Side-chain replacements in a minibinder for glycine--tRNA ligase

The target is glycine--tRNA ligase from a Desulfobacterales bacterium, possibly a single domain of it: MADTDLLFKFFDSYEAEAKRVTGEGLILPAYDYVLKCSHTFNVLDARGAISVTERTGFISRVRNLARLVAQGYLKQREEMDYPLKSKAAACEKE

The starting design is a 65-residue minibinder: MSDWMKDLLKMMTELGLEIAKAMGDPKKEKKVKKLAEEAEKIVDDDDYDDESVYDLLEKILKVLQ

The two are predicted to dock like this:
Amino acid sequence: MADTDLLFKFFDSYEAEAKRVTGEGLILPAYDYVLKCSHTFNVLDARGAISVTERTGFISRVRNLARLVAQGYLKQREEMDYPLKSKAAACEKE
Amino acid sequence: MSDWMKDLLKMMTELGLEIAKAMGDPKKEKKVKKLAEEAEKIVDDDDYDDESVYDLLEKILKVLQ
């Protein structure tokens, strides 16, 4: 059985990786990290390691990750149409 | 509170379906659409299991890969 302190570190790491890969446009890995983050929260919650007051905050963090990944996907799609957006002032003939 | 898993399922299913549509692969889109319909049945059924939610979302991810 994984230690609860370790599980909290996993949650933080999965959250950080989801944000990092979203910023890199790696949306499917980001999707996977959101699921891992959520599952880790559910394990901690089931063990009683998360107080009632903390629970809302963790849920909000997972929801925000899902939204971030969705927004990153939409940004990726937009950038595929204009691959050099801010630098593309010289290449906007495309 | 008990609705948080329903919210997660909805958000991740919608994201998966949008990705499938954008990929332009009709077979993948059809598979994800069918999985999304299964997700709606789970949301409507109060007797759902959290592991069923994760299993469904992982199936969607597998189709998209």

The site is a helical surface where the target's nonpolar L28, L35, F41 and A66 lie among its polar D32, S38, H39, N42 and R63. The binder meets it with helices 1 and 3. All structures and changes in binding here are computed, not measured. Each mutant is made from the best design so far, initially the starting design. Residues belong to the binder unless assigned to the target.

Problem: Describe the predicted binding of the W4I, Y54T mutant compared with the starting design.

Solution: It is predicted to bind far more weakly. W4 in helix 1 lies against target F41 and I59, while Y54 in helix 3 hydrogen-bonds to target S38 and H39. Losing both rings may remove too much contact surface, but the mutant cannot be placed reliably.

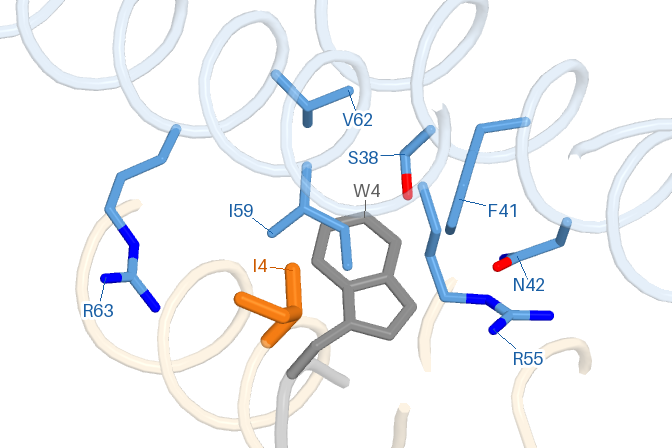
W4I near target F41 and I59, with the old side chain gray, the new one orange and target residues blue. Only one of the repeated predictions is pictured each time, with dashes for its possible hydrogen bonds; the text follows the consensus of the predictions, so the two can differ.

Problem: How does the M1A, Y54K mutant stack up against the starting design?

Solution: Behind it in predicted binding. M1, in a loop, only grazes target R55, whereas Y54 rests against target S38, H39 and N42. A flexible, charged lysine may substitute poorly for that ring, though the new contacts are uncertain.

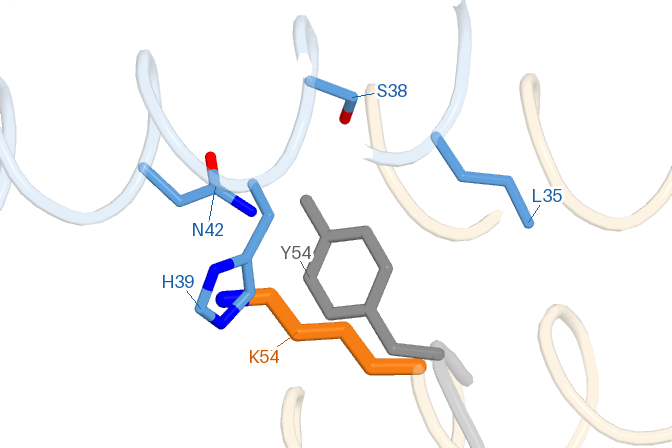
Y54K, overlaid on the earlier design's pose, with target S38, H39 and N42.

Problem: Is the M11R, D50N mutant predicted to bind more strongly?

Solution: No, it appears weaker. M11 in helix 1 touches target R63 and A66, and D50 in helix 3 skims target N42. An arginine near target R63 could be repelled, but there is no dependable model of this complex.

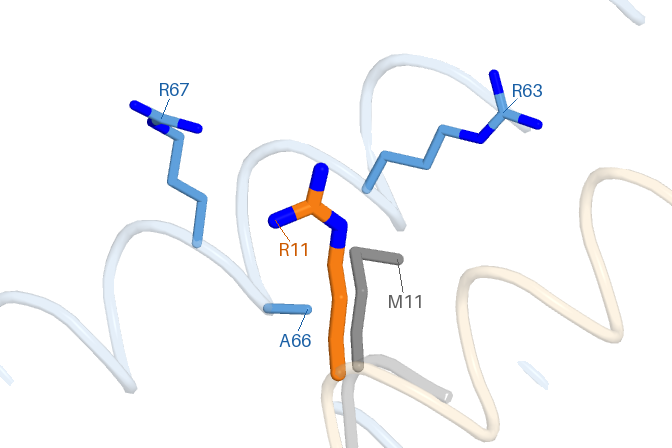
M11R with target R63, A66 and R67.

Problem: Describe how the A22I mutant is expected to bind.

Solution: More weakly than the starting design, by prediction. A22 in helix 1 sits against target R77. The mutant's position is unresolved, so crowding by the bulkier isoleucine is only a possibility.

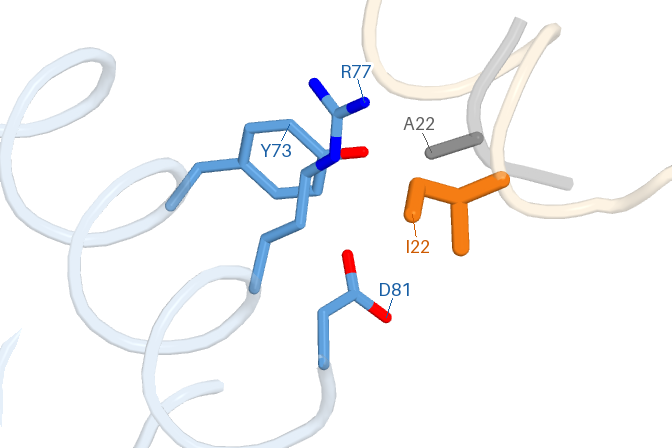
A22I with target Y73, R77 and D81.

Problem: Where does the M5G, L8F mutant stand against the starting design?

Solution: Its predicted binding falls behind. In helix 1, M5 makes no lasting target contact and L8 brushes target S38 and V62. Glycine may loosen the helix, or phenylalanine may not fit; the mutant's placement is too uncertain to tell.

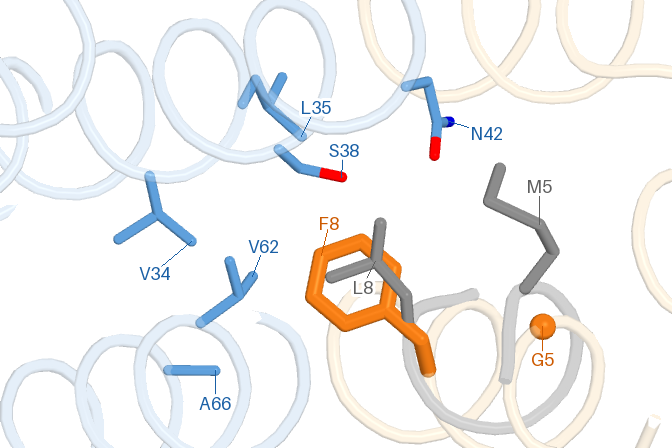
L8F and M5G, overlaid on the earlier design's pose, with target S38 and V62.

Problem: Is the E58F mutant predicted to bind more strongly?

Solution: Yes, far more strongly. E58 in helix 3 hardly reaches target L35, whereas F58 lies against both L35 and K36 of the target. A ring probably covers the leucine and the lysine's hydrocarbon stem better than a carboxylate can. This becomes the best design so far.

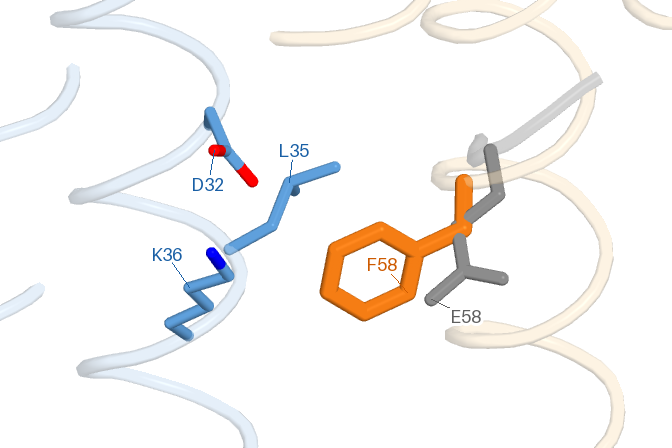
E58F with target D32, L35 and K36.

Problem: Describe how the M12F, E51H mutant compares with the best design so far.

Solution: It is predicted to bind far more weakly. In helix 1, F12 keeps methionine's contacts with target Y31, V34 and L35 and adds target A66. In helix 3, H51 touches target H39 without the hydrogen bond E51 makes. The rigid F12 ring may fit awkwardly, but the contacts do not explain so large a drop.

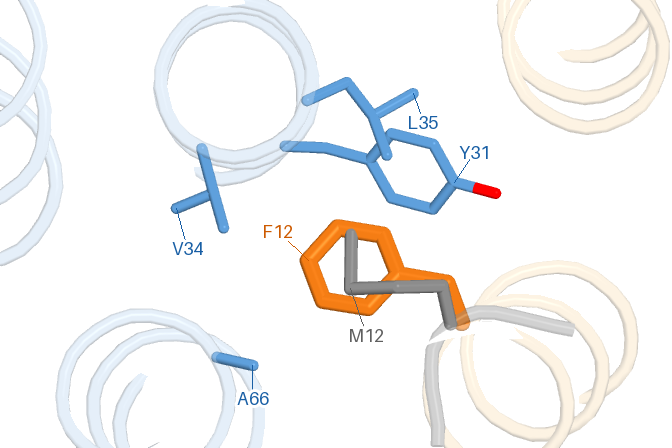
M12F with target Y31, V34, L35 and A66.

Problem: How does the Y54H, F58W mutant stack up?

Solution: Ahead in predicted binding, so both replacements are kept. H54 preserves a hydrogen bond to target S38 and contact with target H39 and N42. W58 still covers target L35 and K36, reaches target H39 and hydrogen-bonds to target D32. Tryptophan's larger ring and NH donor plausibly suit this partly polar patch, though either replacement could contribute.

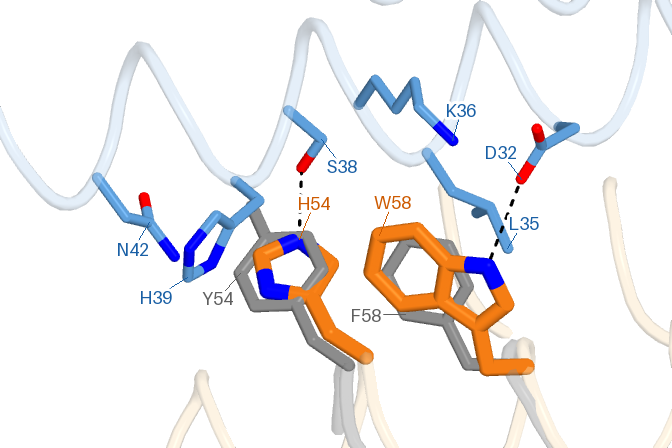
Y54H and F58W with target D32, L35, S38 and H39.

Problem: Is the D50P, E51F mutant predicted to bind more strongly?

Solution: Yes, it appears stronger, and both replacements carry forward. F51 trades a hydrogen bond to target H39 for packing across target H39, N42 and V43. P50, like the aspartate, only grazes target N42. Broader nonpolar contact may help, as may proline's rigidity early in helix 3.

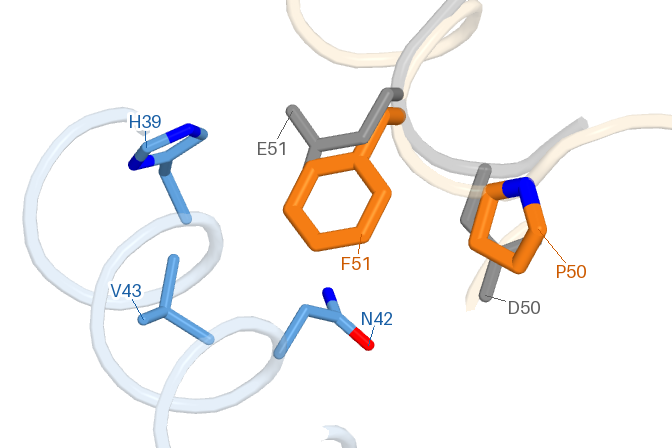
E51F and D50P with target H39, N42 and V43.

Problem: Describe the predicted binding of the W4Y, W58F mutant.

Solution: It is expected to be weaker than that of the best design so far. Y4 retains contact with target F41, I59 and V62 and adds a hydrogen bond to target S38. F58 loses the bond to target D32 and contact with target H39. Either smaller ring could be responsible.

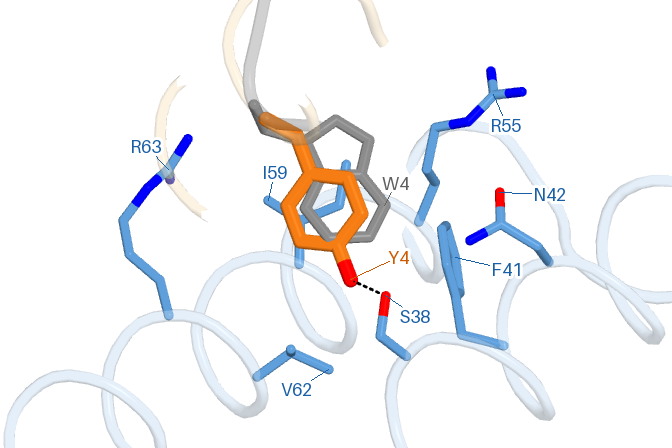
W4Y with target S38, F41, I59 and V62.

Problem: How does the M5F, D7E mutant stack up?

Solution: Roughly level in predicted binding, and it is not kept. F5, like methionine, only skims target S38 and N42. E7 in helix 1 loses the salt bridge from D7 to target R63, suggesting that the bridge matters little, unless M5F compensates.

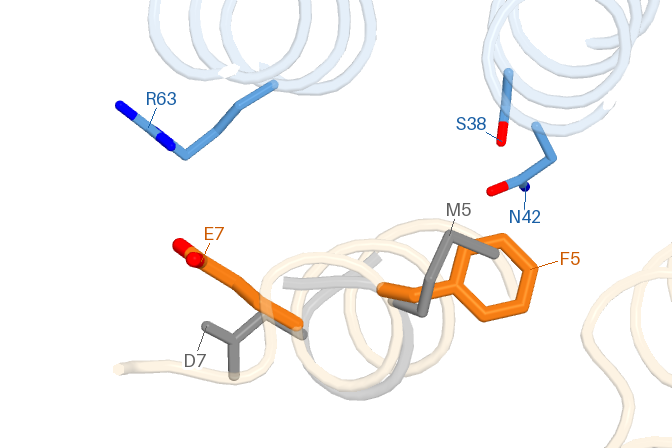
D7E and M5F with target S38, N42 and R63.

Problem: Is the A22S, W58K mutant predicted to bind more strongly?

Solution: No, it appears weaker. S22 makes less contact with target R77 than alanine does. K58 gives up tryptophan's packing and its bond to target D32, retaining only a light touch on target L35. Both losses may count, and target K36 might repel the lysine.

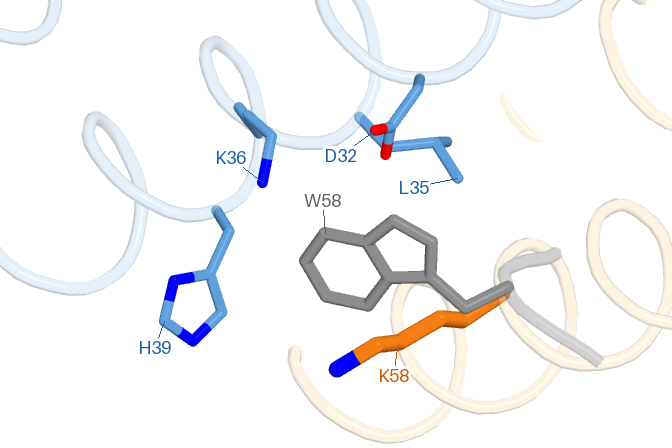
W58K with target D32, L35, K36 and H39.

Problem: Describe how the M12L mutant compares with the best design so far.

Solution: It is predicted to bind more weakly. The backbone hydrogen bond to target Y31 survives, but L12 touches target L35 in place of target V34 and A66. Methionine's unbranched, flexible chain probably reaches where leucine cannot.

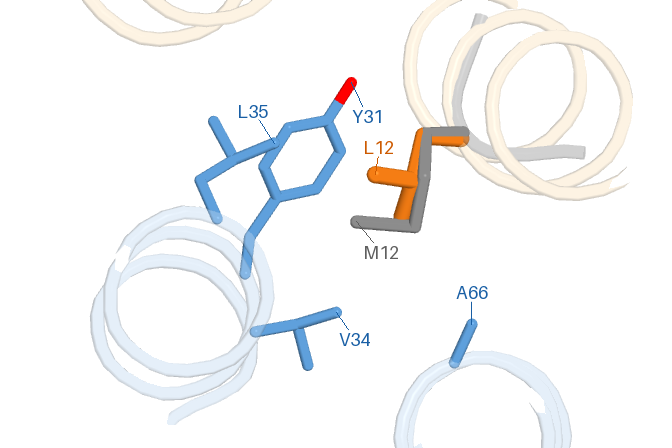
M12L with target Y31, V34, L35 and A66.

Problem: Where does the M11T mutant stand?

Solution: Behind, in predicted binding. M11 now spans target A66 and R67, while T11 reaches only the alanine. Threonine is probably too short, and its branching also suits helices less well.

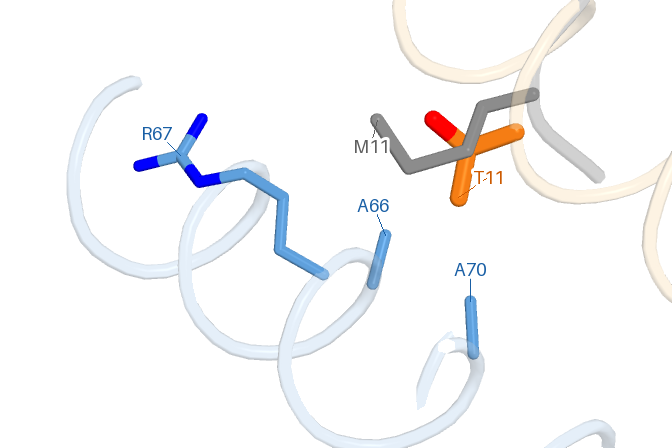
M11T with target A66, R67 and A70.

Problem: Is the L57I, L61I mutant predicted to bind more strongly?

Solution: No, it appears far weaker. In helix 3, I57 keeps target L35 and adds target Y31, while I61 exchanges target L28 for L35. Elsewhere, M11 loses target R67, M12 loses target A66, and H54 loses its bond to the backbone of target H39. Branching close to the backbone may shift how both helices sit.

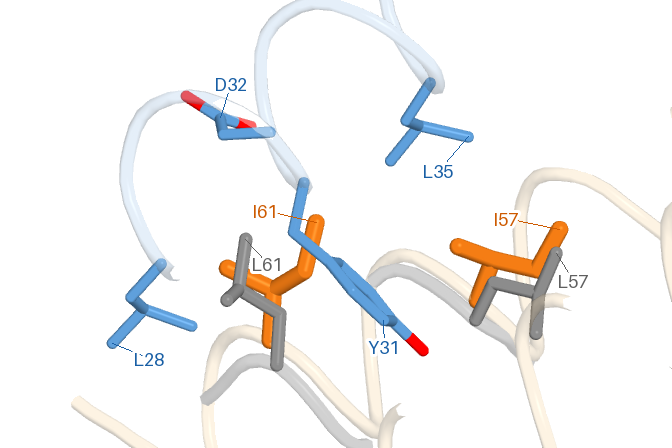
L61I and L57I with target L28, Y31, D32 and L35.

Problem: Describe the predicted binding of the M12L, W58F mutant.

Solution: It is computed to be far weaker. L12 again loses target V34 and A66, and F58 keeps only target L35, losing target D32, K36 and H39. The drop exceeds that for M12L alone, suggesting that tryptophan serves better than phenylalanine at 58.

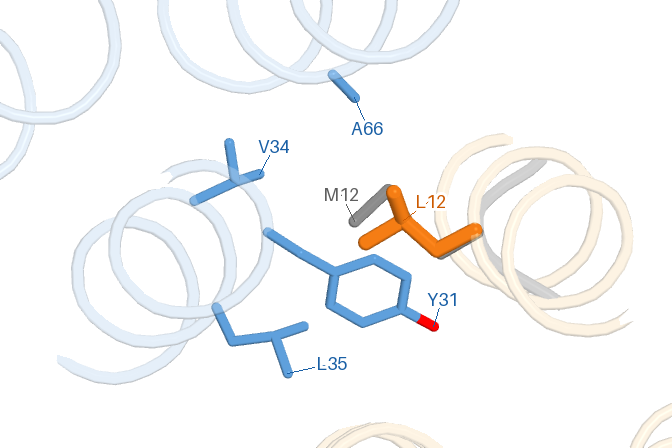
M12L with target Y31, V34, L35 and A66.

Problem: How does the D7E, L57A mutant stack up?

Solution: Far behind in predicted binding. E7 keeps the salt bridge to target R63 and A57 still touches target L35, so the contacts explain little. Since D7E is tolerated alongside M5F, the lost bulk at 57 is the likelier cause, though it is not tested alone.

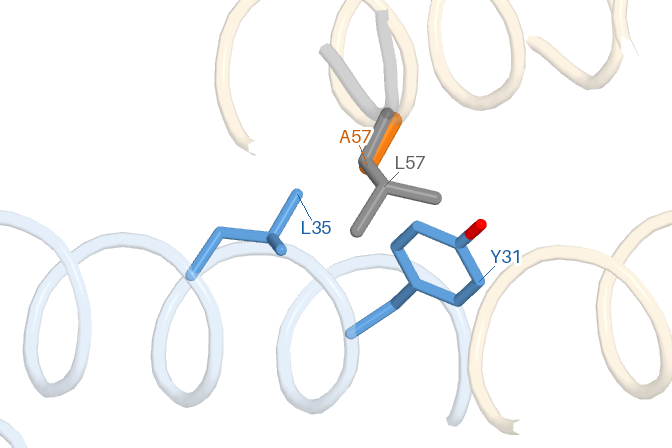
L57A with target Y31 and L35.

Problem: Is the P50F, L61P mutant predicted to bind more strongly?

Solution: No, it appears weaker. F50 settles against target N42, but position 61 and I19 both lose target L28, and W58 loses its bond to target D32. Proline this far into helix 3 may distort it.

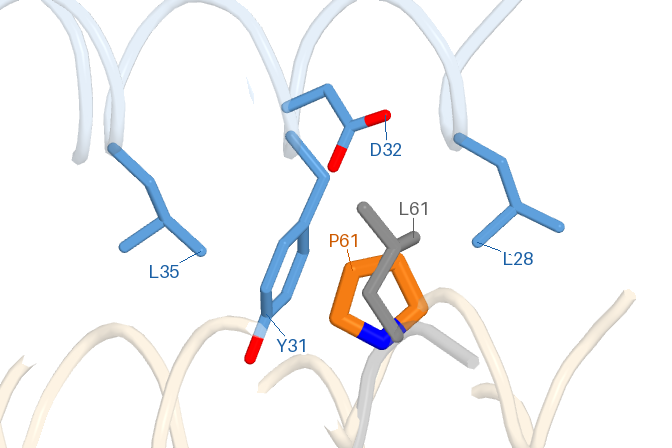
L61P with target L28, Y31, D32 and L35.

Problem: Describe how the E18A, H54Y mutant compares with the best design so far.

Solution: It is predicted to bind more weakly. A18 in helix 1 keeps the backbone hydrogen bond to target Y73. Y54 loses histidine's bond to the backbone of target H39, but gains bonds to target N42 and the backbone of target S38. These contacts offer no clear explanation.

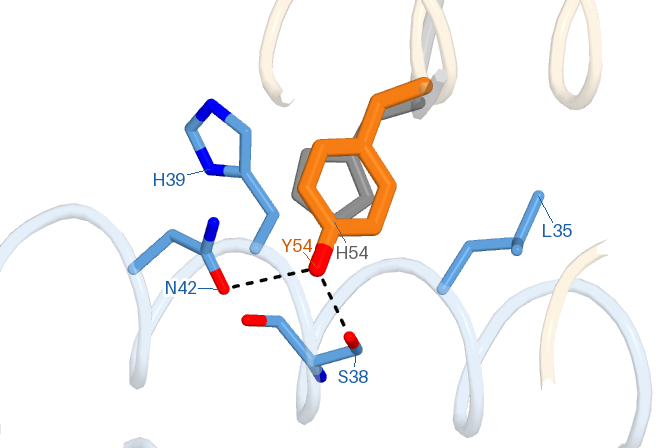
H54Y with target S38, H39 and N42.

The best design overall carries D50P, E51F, Y54H and E58W, has a confidently modelled interface, and is predicted to bind far more strongly than the start: MSDWMKDLLKMMTELGLEIAKAMGDPKKEKKVKKLAEEAEKIVDDDDYDPFSVHDLLWKILKVLQ

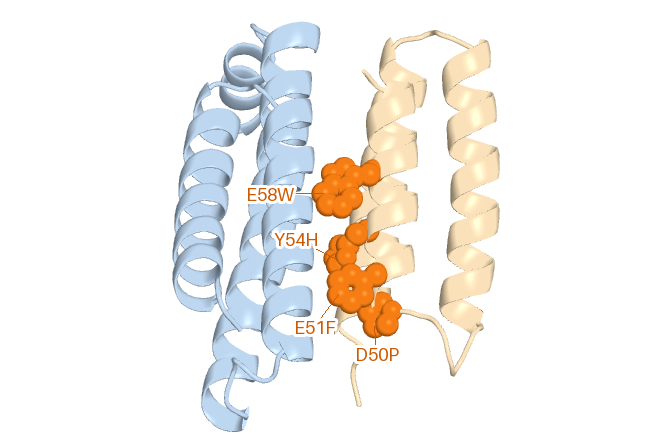
The final complex, with the target pale blue, the binder pale orange and side chains that differ from the start as orange spheres.

On helix 3, the predictions favor an aromatic ring at 58 over target L35 and K36, preferably tryptophan, which also bonds to target D32. They favor H54 beside target S38, and P50 with F51 near target N42 and V43, though these gains come from paired replacements. Leucines at 57 and 61 cover target L35 and L28. On helix 1, they favor methionines at 11 and 12 around target A66, a small alanine at 22 and, less certainly, tryptophan at 4 against target F41 and I59.

The predictions discourage charged residues at 58 and branched ones at 11, 12 and 22. Paired replacements also argue against shrinking 57, putting isoleucine at both 57 and 61, or placing proline at 61.